# Substitutions in a minibinder against a Streptomyces tetratricopeptide repeat protein

The target is a tetratricopeptide repeat protein from Streptomyces, possibly a single domain of it.

Target sequence: MPLAERALRIDEAAYGPDDPYVSFDLVALATVHADLGDYATAVPLIARALRIREAHYPPDHLYIGYALLFKAQALHALNDPSAGEPARRGADILHRQLGRTHPKTEDAFALADRLRG

Starting binder: SREEFRRILASVDFDGDPREAIRAGARLIQLAAESDDPEVRREAQEAREDFADVEFDFLFENR

Predicted complex (target, then binder):
Amino acid sequence: MPLAERALRIDEAAYGPDDPYVSFDLVALATVHADLGDYATAVPLIARALRIREAHYPPDHLYIGYALLFKAQALHALNDPSAGEPARRGADILHRQLGRTHPKTEDAFALADRLRG
Amino acid sequence: SREEFRRILASVDFDGDPREAIRAGARLIQLAAESDDPEVRREAQEAREDFADVEFDFLFENR
């Protein structure tokens, strides 16, 4: 947390708070929180990273897919029923970008299937 | 420092334990953000895409 949080503040000052590079710092910070089991803190960080990426990248970009699947995992860990939509959208992106048989695509559809219900 | 940054980056096993890789990645982000060396900052930007794959693998390892 403190390591990634300081780097985020420095990079926000250097690049601007909405620069696409800041979205990578946000995901890194969210990942540290997820490693600690703190999904409640991870969700707003990944949601911000997703917004930055959607403003900068095409809507089917692989890194939007990664952020959606992160968001789905974090919401699922919090028992939040809104997890299914980002899981399905993220899985569809990975399918288009990596192909049906790619291990990451298979993982994404497995998550989306678990959350369909 | 540049030497510490490059040593840590070279030591990352992207096919190994994702948790170890994400911790190394967090250290590299800090070193780059605190560096006044533009080459370190550029190398950190280039490396971020490599860590995106590992972050995904971490999330699905812990499912």

All structures and binding changes described here were computed, and none was checked by measurement.

## 1. R48->L and E49->D

With R48->L and E49->D in the binder's third helix, computed binding went up, making this variant the current lead. L48 gave up arginine's hydrogen bond to the backbone of target F24 but stayed against Y21 and F24 and also reached Y63. Leucine plausibly suited this aromatic patch, while D49 added hydrogen bonds to target Y63, which glutamate had only rested against. The whole binder also shifted, so neither substitution could be credited alone.

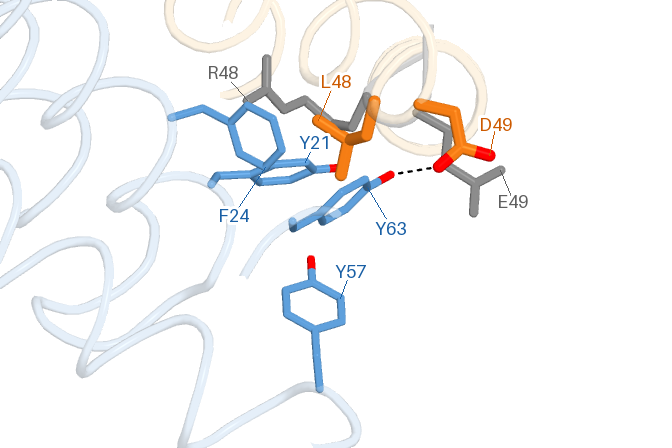
R48->L and E49->D near target Y21, F24, Y57 and Y63, with the old binder overlaid on the new pose (old side chains gray, new ones orange, target residues blue). Each close-up shows one of several predicted models, with close polar atoms joined by dashes; some don't hold up in repeat predictions, and the text doesn't count them.

## 2. Q30->M and F58->Y

Q30->M with F58->Y gave a predicted gain, and both were carried forward. M30 kept glutamine's contact with target I10 and added A7, a fitting nonpolar surface for methionine. Y58 stayed against target T31, D35 and F70, left A34, and formed hydrogen bonds to D35 and the T31 backbone. Either change could have helped.

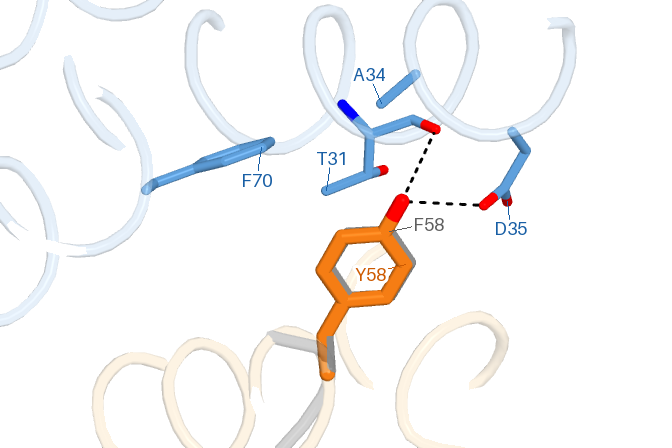
F58->Y beside target T31, A34, D35 and F70.

## 3. L48->M and L59->V

Predicted affinity was essentially unchanged by L48->M and L59->V, so the current lead stayed. M48 lay against target Y21 and F24 and regained Y63, which L48 had lost in variant 2. V59 preserved leucine's contacts with target L69, F70 and Q73, including the backbone hydrogen bond to Q73. Both sites seemed to accept a similar nonpolar side chain.

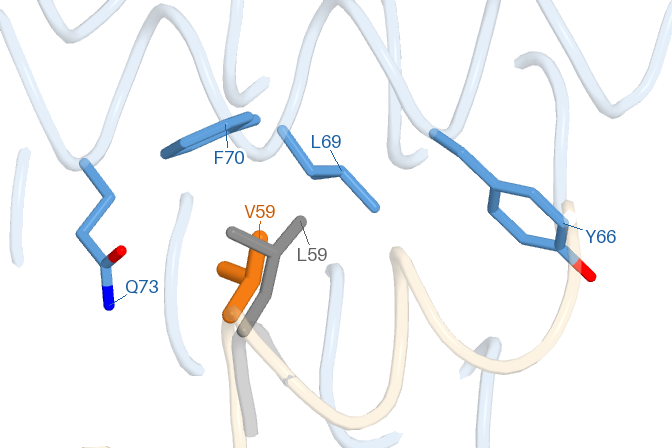
L59->V with target Y66, L69, F70 and Q73.

## 4. I22->A and F60->L

The variant carrying I22->A and F60->L was expected to be a much weaker binder and was dropped. I22 had rested on target A28, whereas alanine only grazed T31. F60 had covered target L69, D107 and L111, but leucine retained just D107. Binder I29 also lost its hold on target Y15 and Y21. Shrinking both side chains probably left nonpolar surface uncovered.

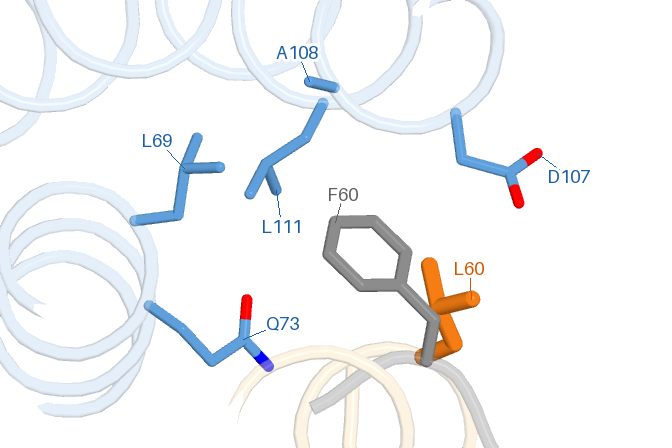
F60->L among target L69, Q73, D107, A108 and L111.

## 5. A52->G and F56->H

Computed binding fell sharply with A52->G and F56->H, and the pair was rejected. No reliable bound structure emerged, leaving only the old contacts to interpret. A52 had nestled against target F24, Y63 and Y66, and F56 against Y66, L69, L94 and K104. Glycine removes a methyl group and tends to destabilize helices, while histidine may have been too polar for the leucines.

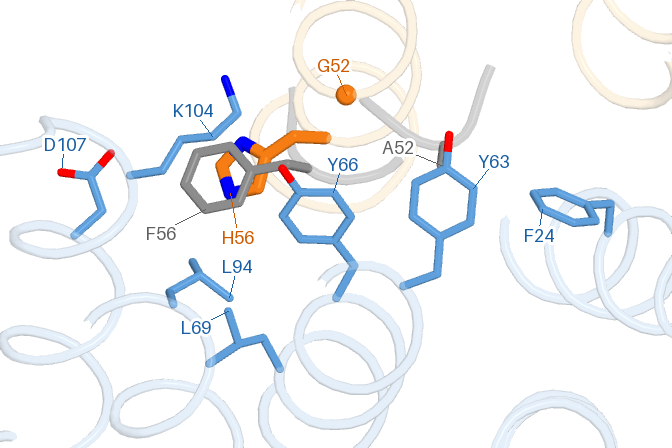
A52->G and F56->H with target F24, Y63, Y66, L69, L94, K104 and D107.

## 6. A26->V and E55->A

A26->V plus E55->A produced a large predicted loss and was not kept. The binder could not be placed with confidence. A26 had lightly brushed target A7, D11, D25 and A28, while E55 had lain against target V27 and formed a salt bridge with R53. Alanine cannot make that bridge, a plausible cause, though valine may have contributed.

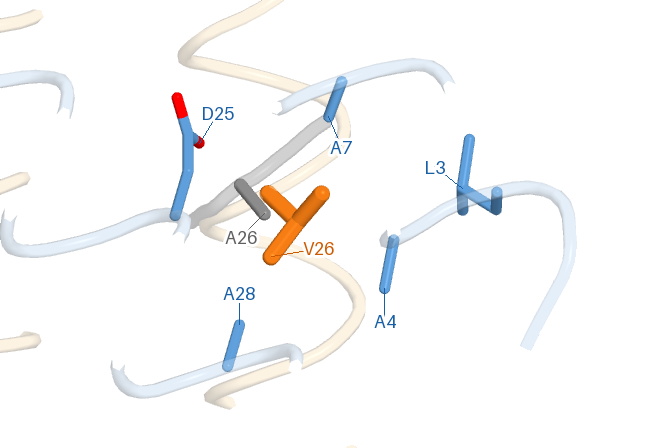
A26->V near target L3, A4, A7, D25 and A28, with the variant overlaid on the earlier design's pose.

## 7. A32->W and Y58->T

Together, A32->W and Y58->T were predicted to impair binding severely, leaving the current lead in place. The modelled placement was unreliable. A32 had only skimmed target Y15, and tryptophan may not have fitted there. Threonine has a hydroxyl, but is probably too short to replace the Y58 ring against target T31 and F70 or its hydrogen bond to D35.

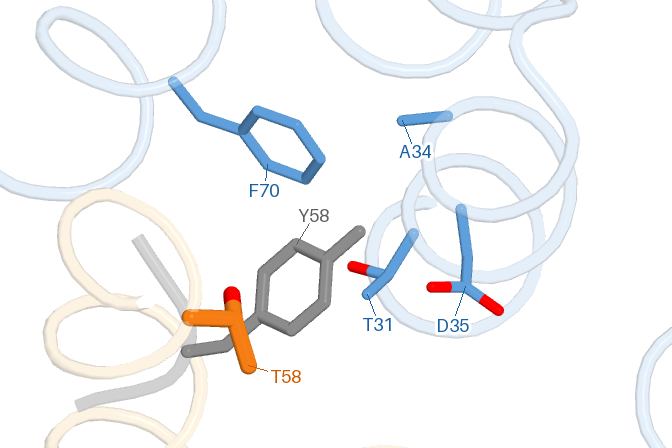
Y58->T next to target T31, A34, D35 and F70.

## 8. R19->E and L59->I

Predicted affinity was far lower for R19->E with L59->I, which yielded no trustworthy complex and was discarded. Binder R19 had formed a salt bridge with target D35, so glutamate would replace attraction with repulsion. That seemed the likelier cause, since isoleucine is a mild change from the leucine that met target L69, F70 and Q73.

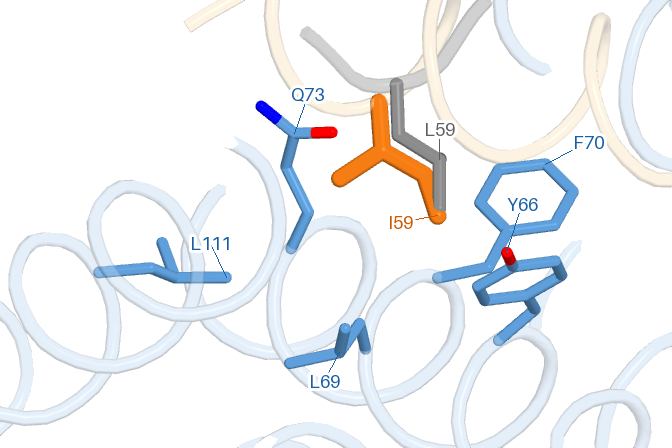
L59->I with target Y66, L69, F70, Q73 and L111.

## 9. E55->D and L59->Q

E55->D and L59->Q sent computed binding steeply down, and neither was retained. Again the binder's position was uncertain. Aspartate keeps the charge of E55 but may be too short to lie along target V27 and reach R53. Glutamine would put a polar amide where leucine had met the nonpolar target residues L69 and F70.

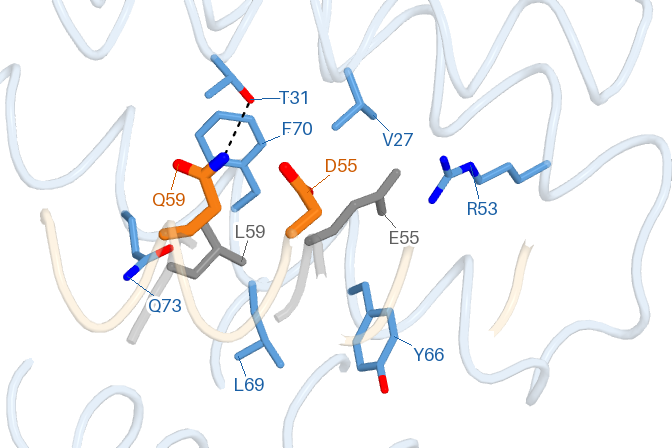
E55->D and L59->Q with target V27, T31, R53, Y66, L69, F70 and Q73.

## 10. L59->I and F60->Y

The combination of L59->I and F60->Y was expected to bind about as well as the current lead and did not replace it. I59 kept target L69, F70 and the backbone hydrogen bond to Q73. Y60 left target L69 and L111 but hydrogen-bonded to D107, perhaps an even trade, and binder F56 picked up target D107 and A108. Isoleucine being tolerated here cast further suspicion on R19->E in variant 8.

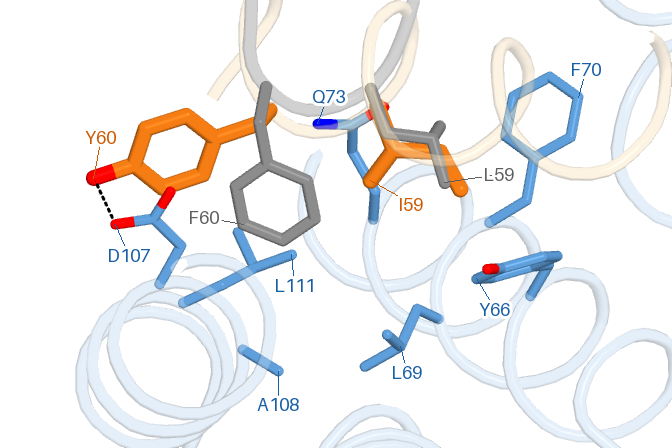
L59->I and F60->Y beside target Y66, L69, F70, Q73, D107, A108 and L111.

## 11. A26->I and Q45->W

A predicted loss followed A26->I and Q45->W, so both were set aside. I26 pressed against target L3, A4, A7, D25 and A28, much more contact than alanine had made, but binder M30 lost target I10. W45 kept a backbone hydrogen bond to target Y21 while losing glutamine's additional one. The extra bulk may have disturbed neighboring contacts. Still, the complex held with isoleucine at 26, hinting that E55->A was the bigger problem in variant 6.

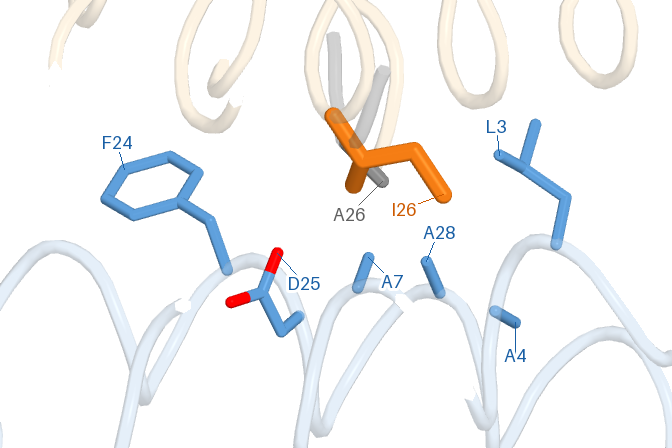
A26->I among target L3, A4, A7, F24, D25 and A28.

## 12. F51->Y and F56->Y

F51->Y with F56->Y was predicted to impair binding greatly and was not adopted. Position 51 had no stable target contact either way. Y56 gained hydrogen bonds to target D107 and the K104 backbone but lost L69, and binder A52 slipped off target F24. Together with variant 5, this suggested that position 56 prefers a nonpolar ring, although F51->Y could have affected the binder's own fold.

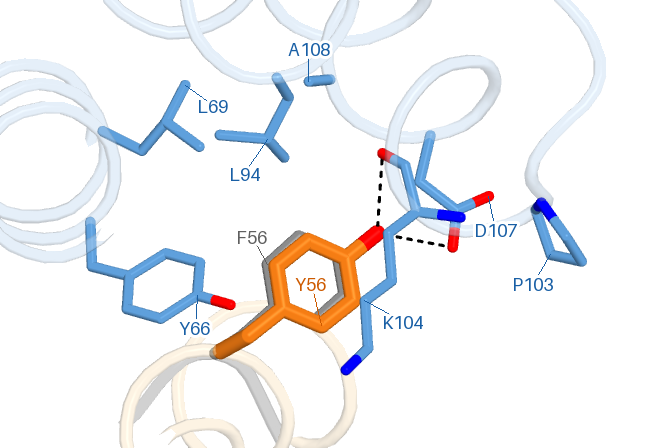
F56->Y with target Y66, L69, L94, P103, K104, D107 and A108.

## 13. E55->M and R63->Q

With E55->M and R63->Q, predicted affinity was much lower, and the current lead stood. No dependable binding mode was found. Binder R63 had sat near target R114, so removing its positive charge should have eased repulsion. Methionine might still cover target V27 but cannot form a salt bridge with R53. Alanine, aspartate and methionine at 55 had all accompanied large predicted losses, pointing to a need for both charge and reach, though none was tested alone.

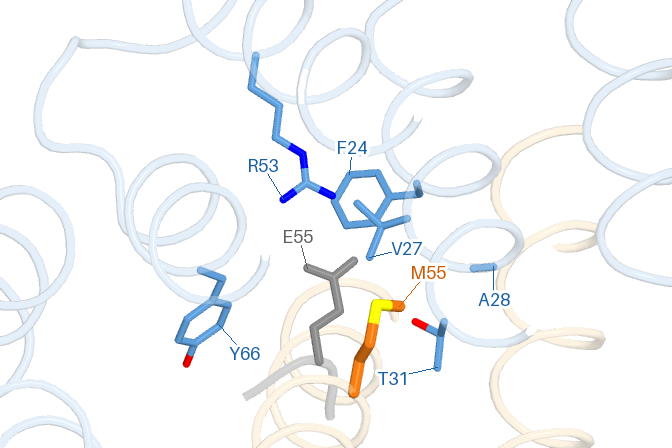
E55->M near target F24, V27, A28, T31, R53 and Y66.

## 14. R23->L and R27->E

The variant with R23->L and R27->E was expected to be a stronger binder and became the current lead. R23 had made no lasting target contact, whereas leucine lightly touched target L3, A4 and V32. E27 settled against target L3, which arginine had only grazed. Binder Y58 meanwhile lost its hydrogen bond to the target's T31 backbone. A closer fit of the second helix may have helped, but these small changes did not fully explain the result.

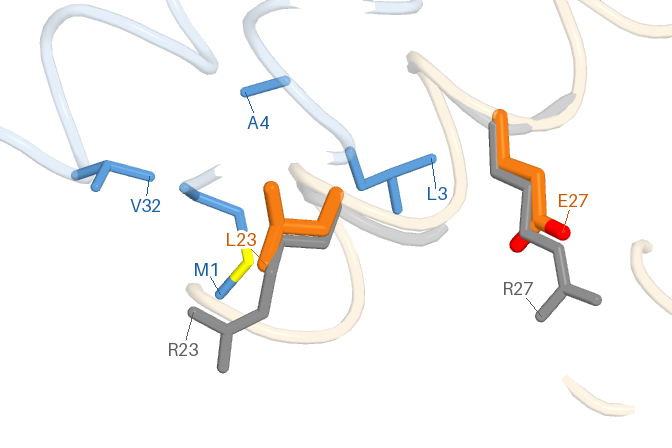
R23->L and R27->E beside target M1, L3, A4 and V32.

## 15. I29->N and F60->M

Computed binding went down with I29->N and F60->M, and they were left out. N29 stayed on target Y21 and hydrogen-bonded to D25, but lost isoleucine's contact with F24 and its backbone hydrogen bond to Y15. M60 kept target D107 and L111 but not L69. An amide may suit the aromatic patch poorly, and methionine, unlike tyrosine, made no new hydrogen bond to offset leaving L69.

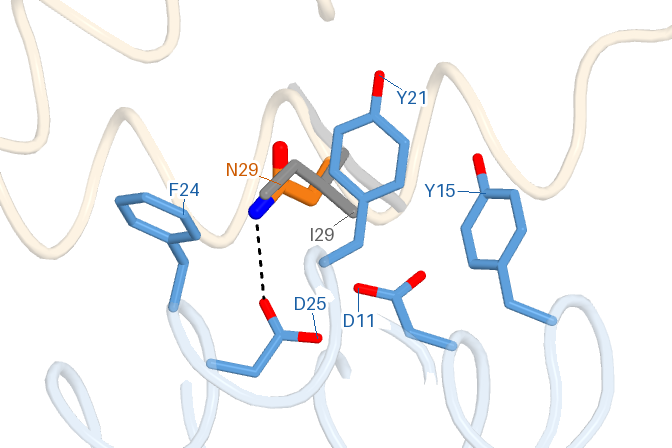
I29->N with target D11, Y15, Y21, F24 and D25.

## 16. R6->L and L59->V

R6->L and L59->V made no appreciable difference to predicted affinity, so the current lead was retained. Binder position 6 had no persistent target contact before or after. V59 lost target L69 but kept F70 and Q73, while binder R63 gained a salt bridge with target D35. As in variant 3, valine appeared acceptable at 59.

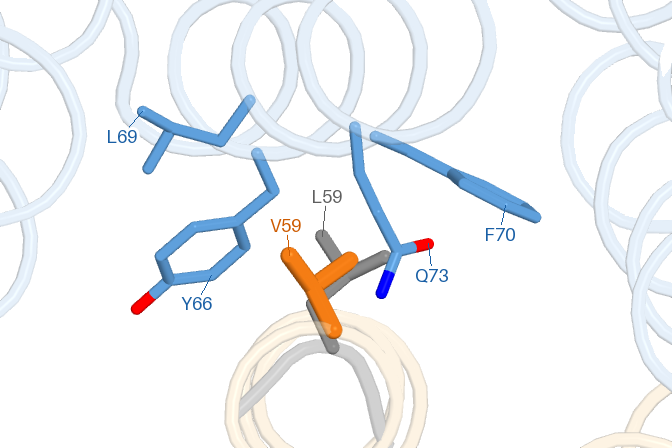
L59->V next to target Y66, L69, F70 and Q73.

## The best design and what the target wants

Variant 14 was the best overall, carrying R23->L, R27->E, Q30->M, R48->L, E49->D and F58->Y. Its interface was modelled with confidence, and its predicted binding was far better than the starting binder's.

Final sequence: SREEFRRILASVDFDGDPREAILAGAELIMLAAESDDPEVRREAQEALDDFADVEFDYLFENR

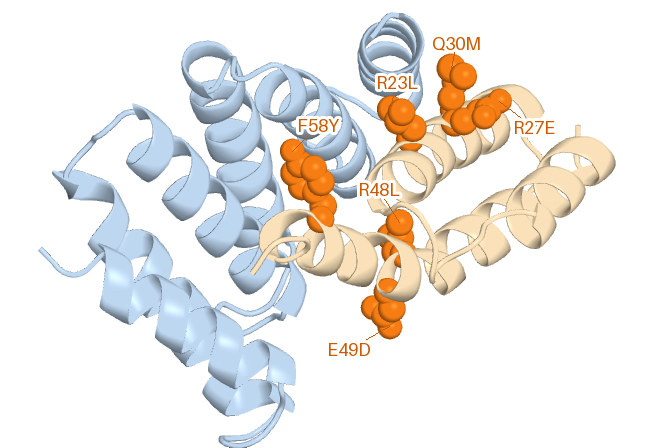
The whole final complex, with the target pale blue, the binder pale orange and side chains that differ from the start shown as orange spheres.

Because substitutions came in pairs, the preferences at single positions remain inferences. The predictions favored nonpolar binder side chains over the target's aromatic and aliphatic surface: I29 and leucine or methionine at 48 against Y21 and F24, A52 against F24, Y63 and Y66, and F56 against Y66, L69 and L94. Position 59 accepted leucine, isoleucine or valine beside target F70, and position 60 did best with phenylalanine or tyrosine. Along the second helix, the favored design placed I22 on target A28, M30 on A7 and I10, and L23 and E27 near L3.

The favored polar pairings were binder R19 and Y58 with target D35, binder E55 with target R53, and binder D49 with target Y63. The predictions argued against reversing the charge at 19, shortening or neutralizing E55, shrinking 22, 52, 58 or 60, adding polarity at 29, 56 or 59, and adding bulk at 26, 32 or 45. New hydrogen bonds did not reliably make up for lost nonpolar contact.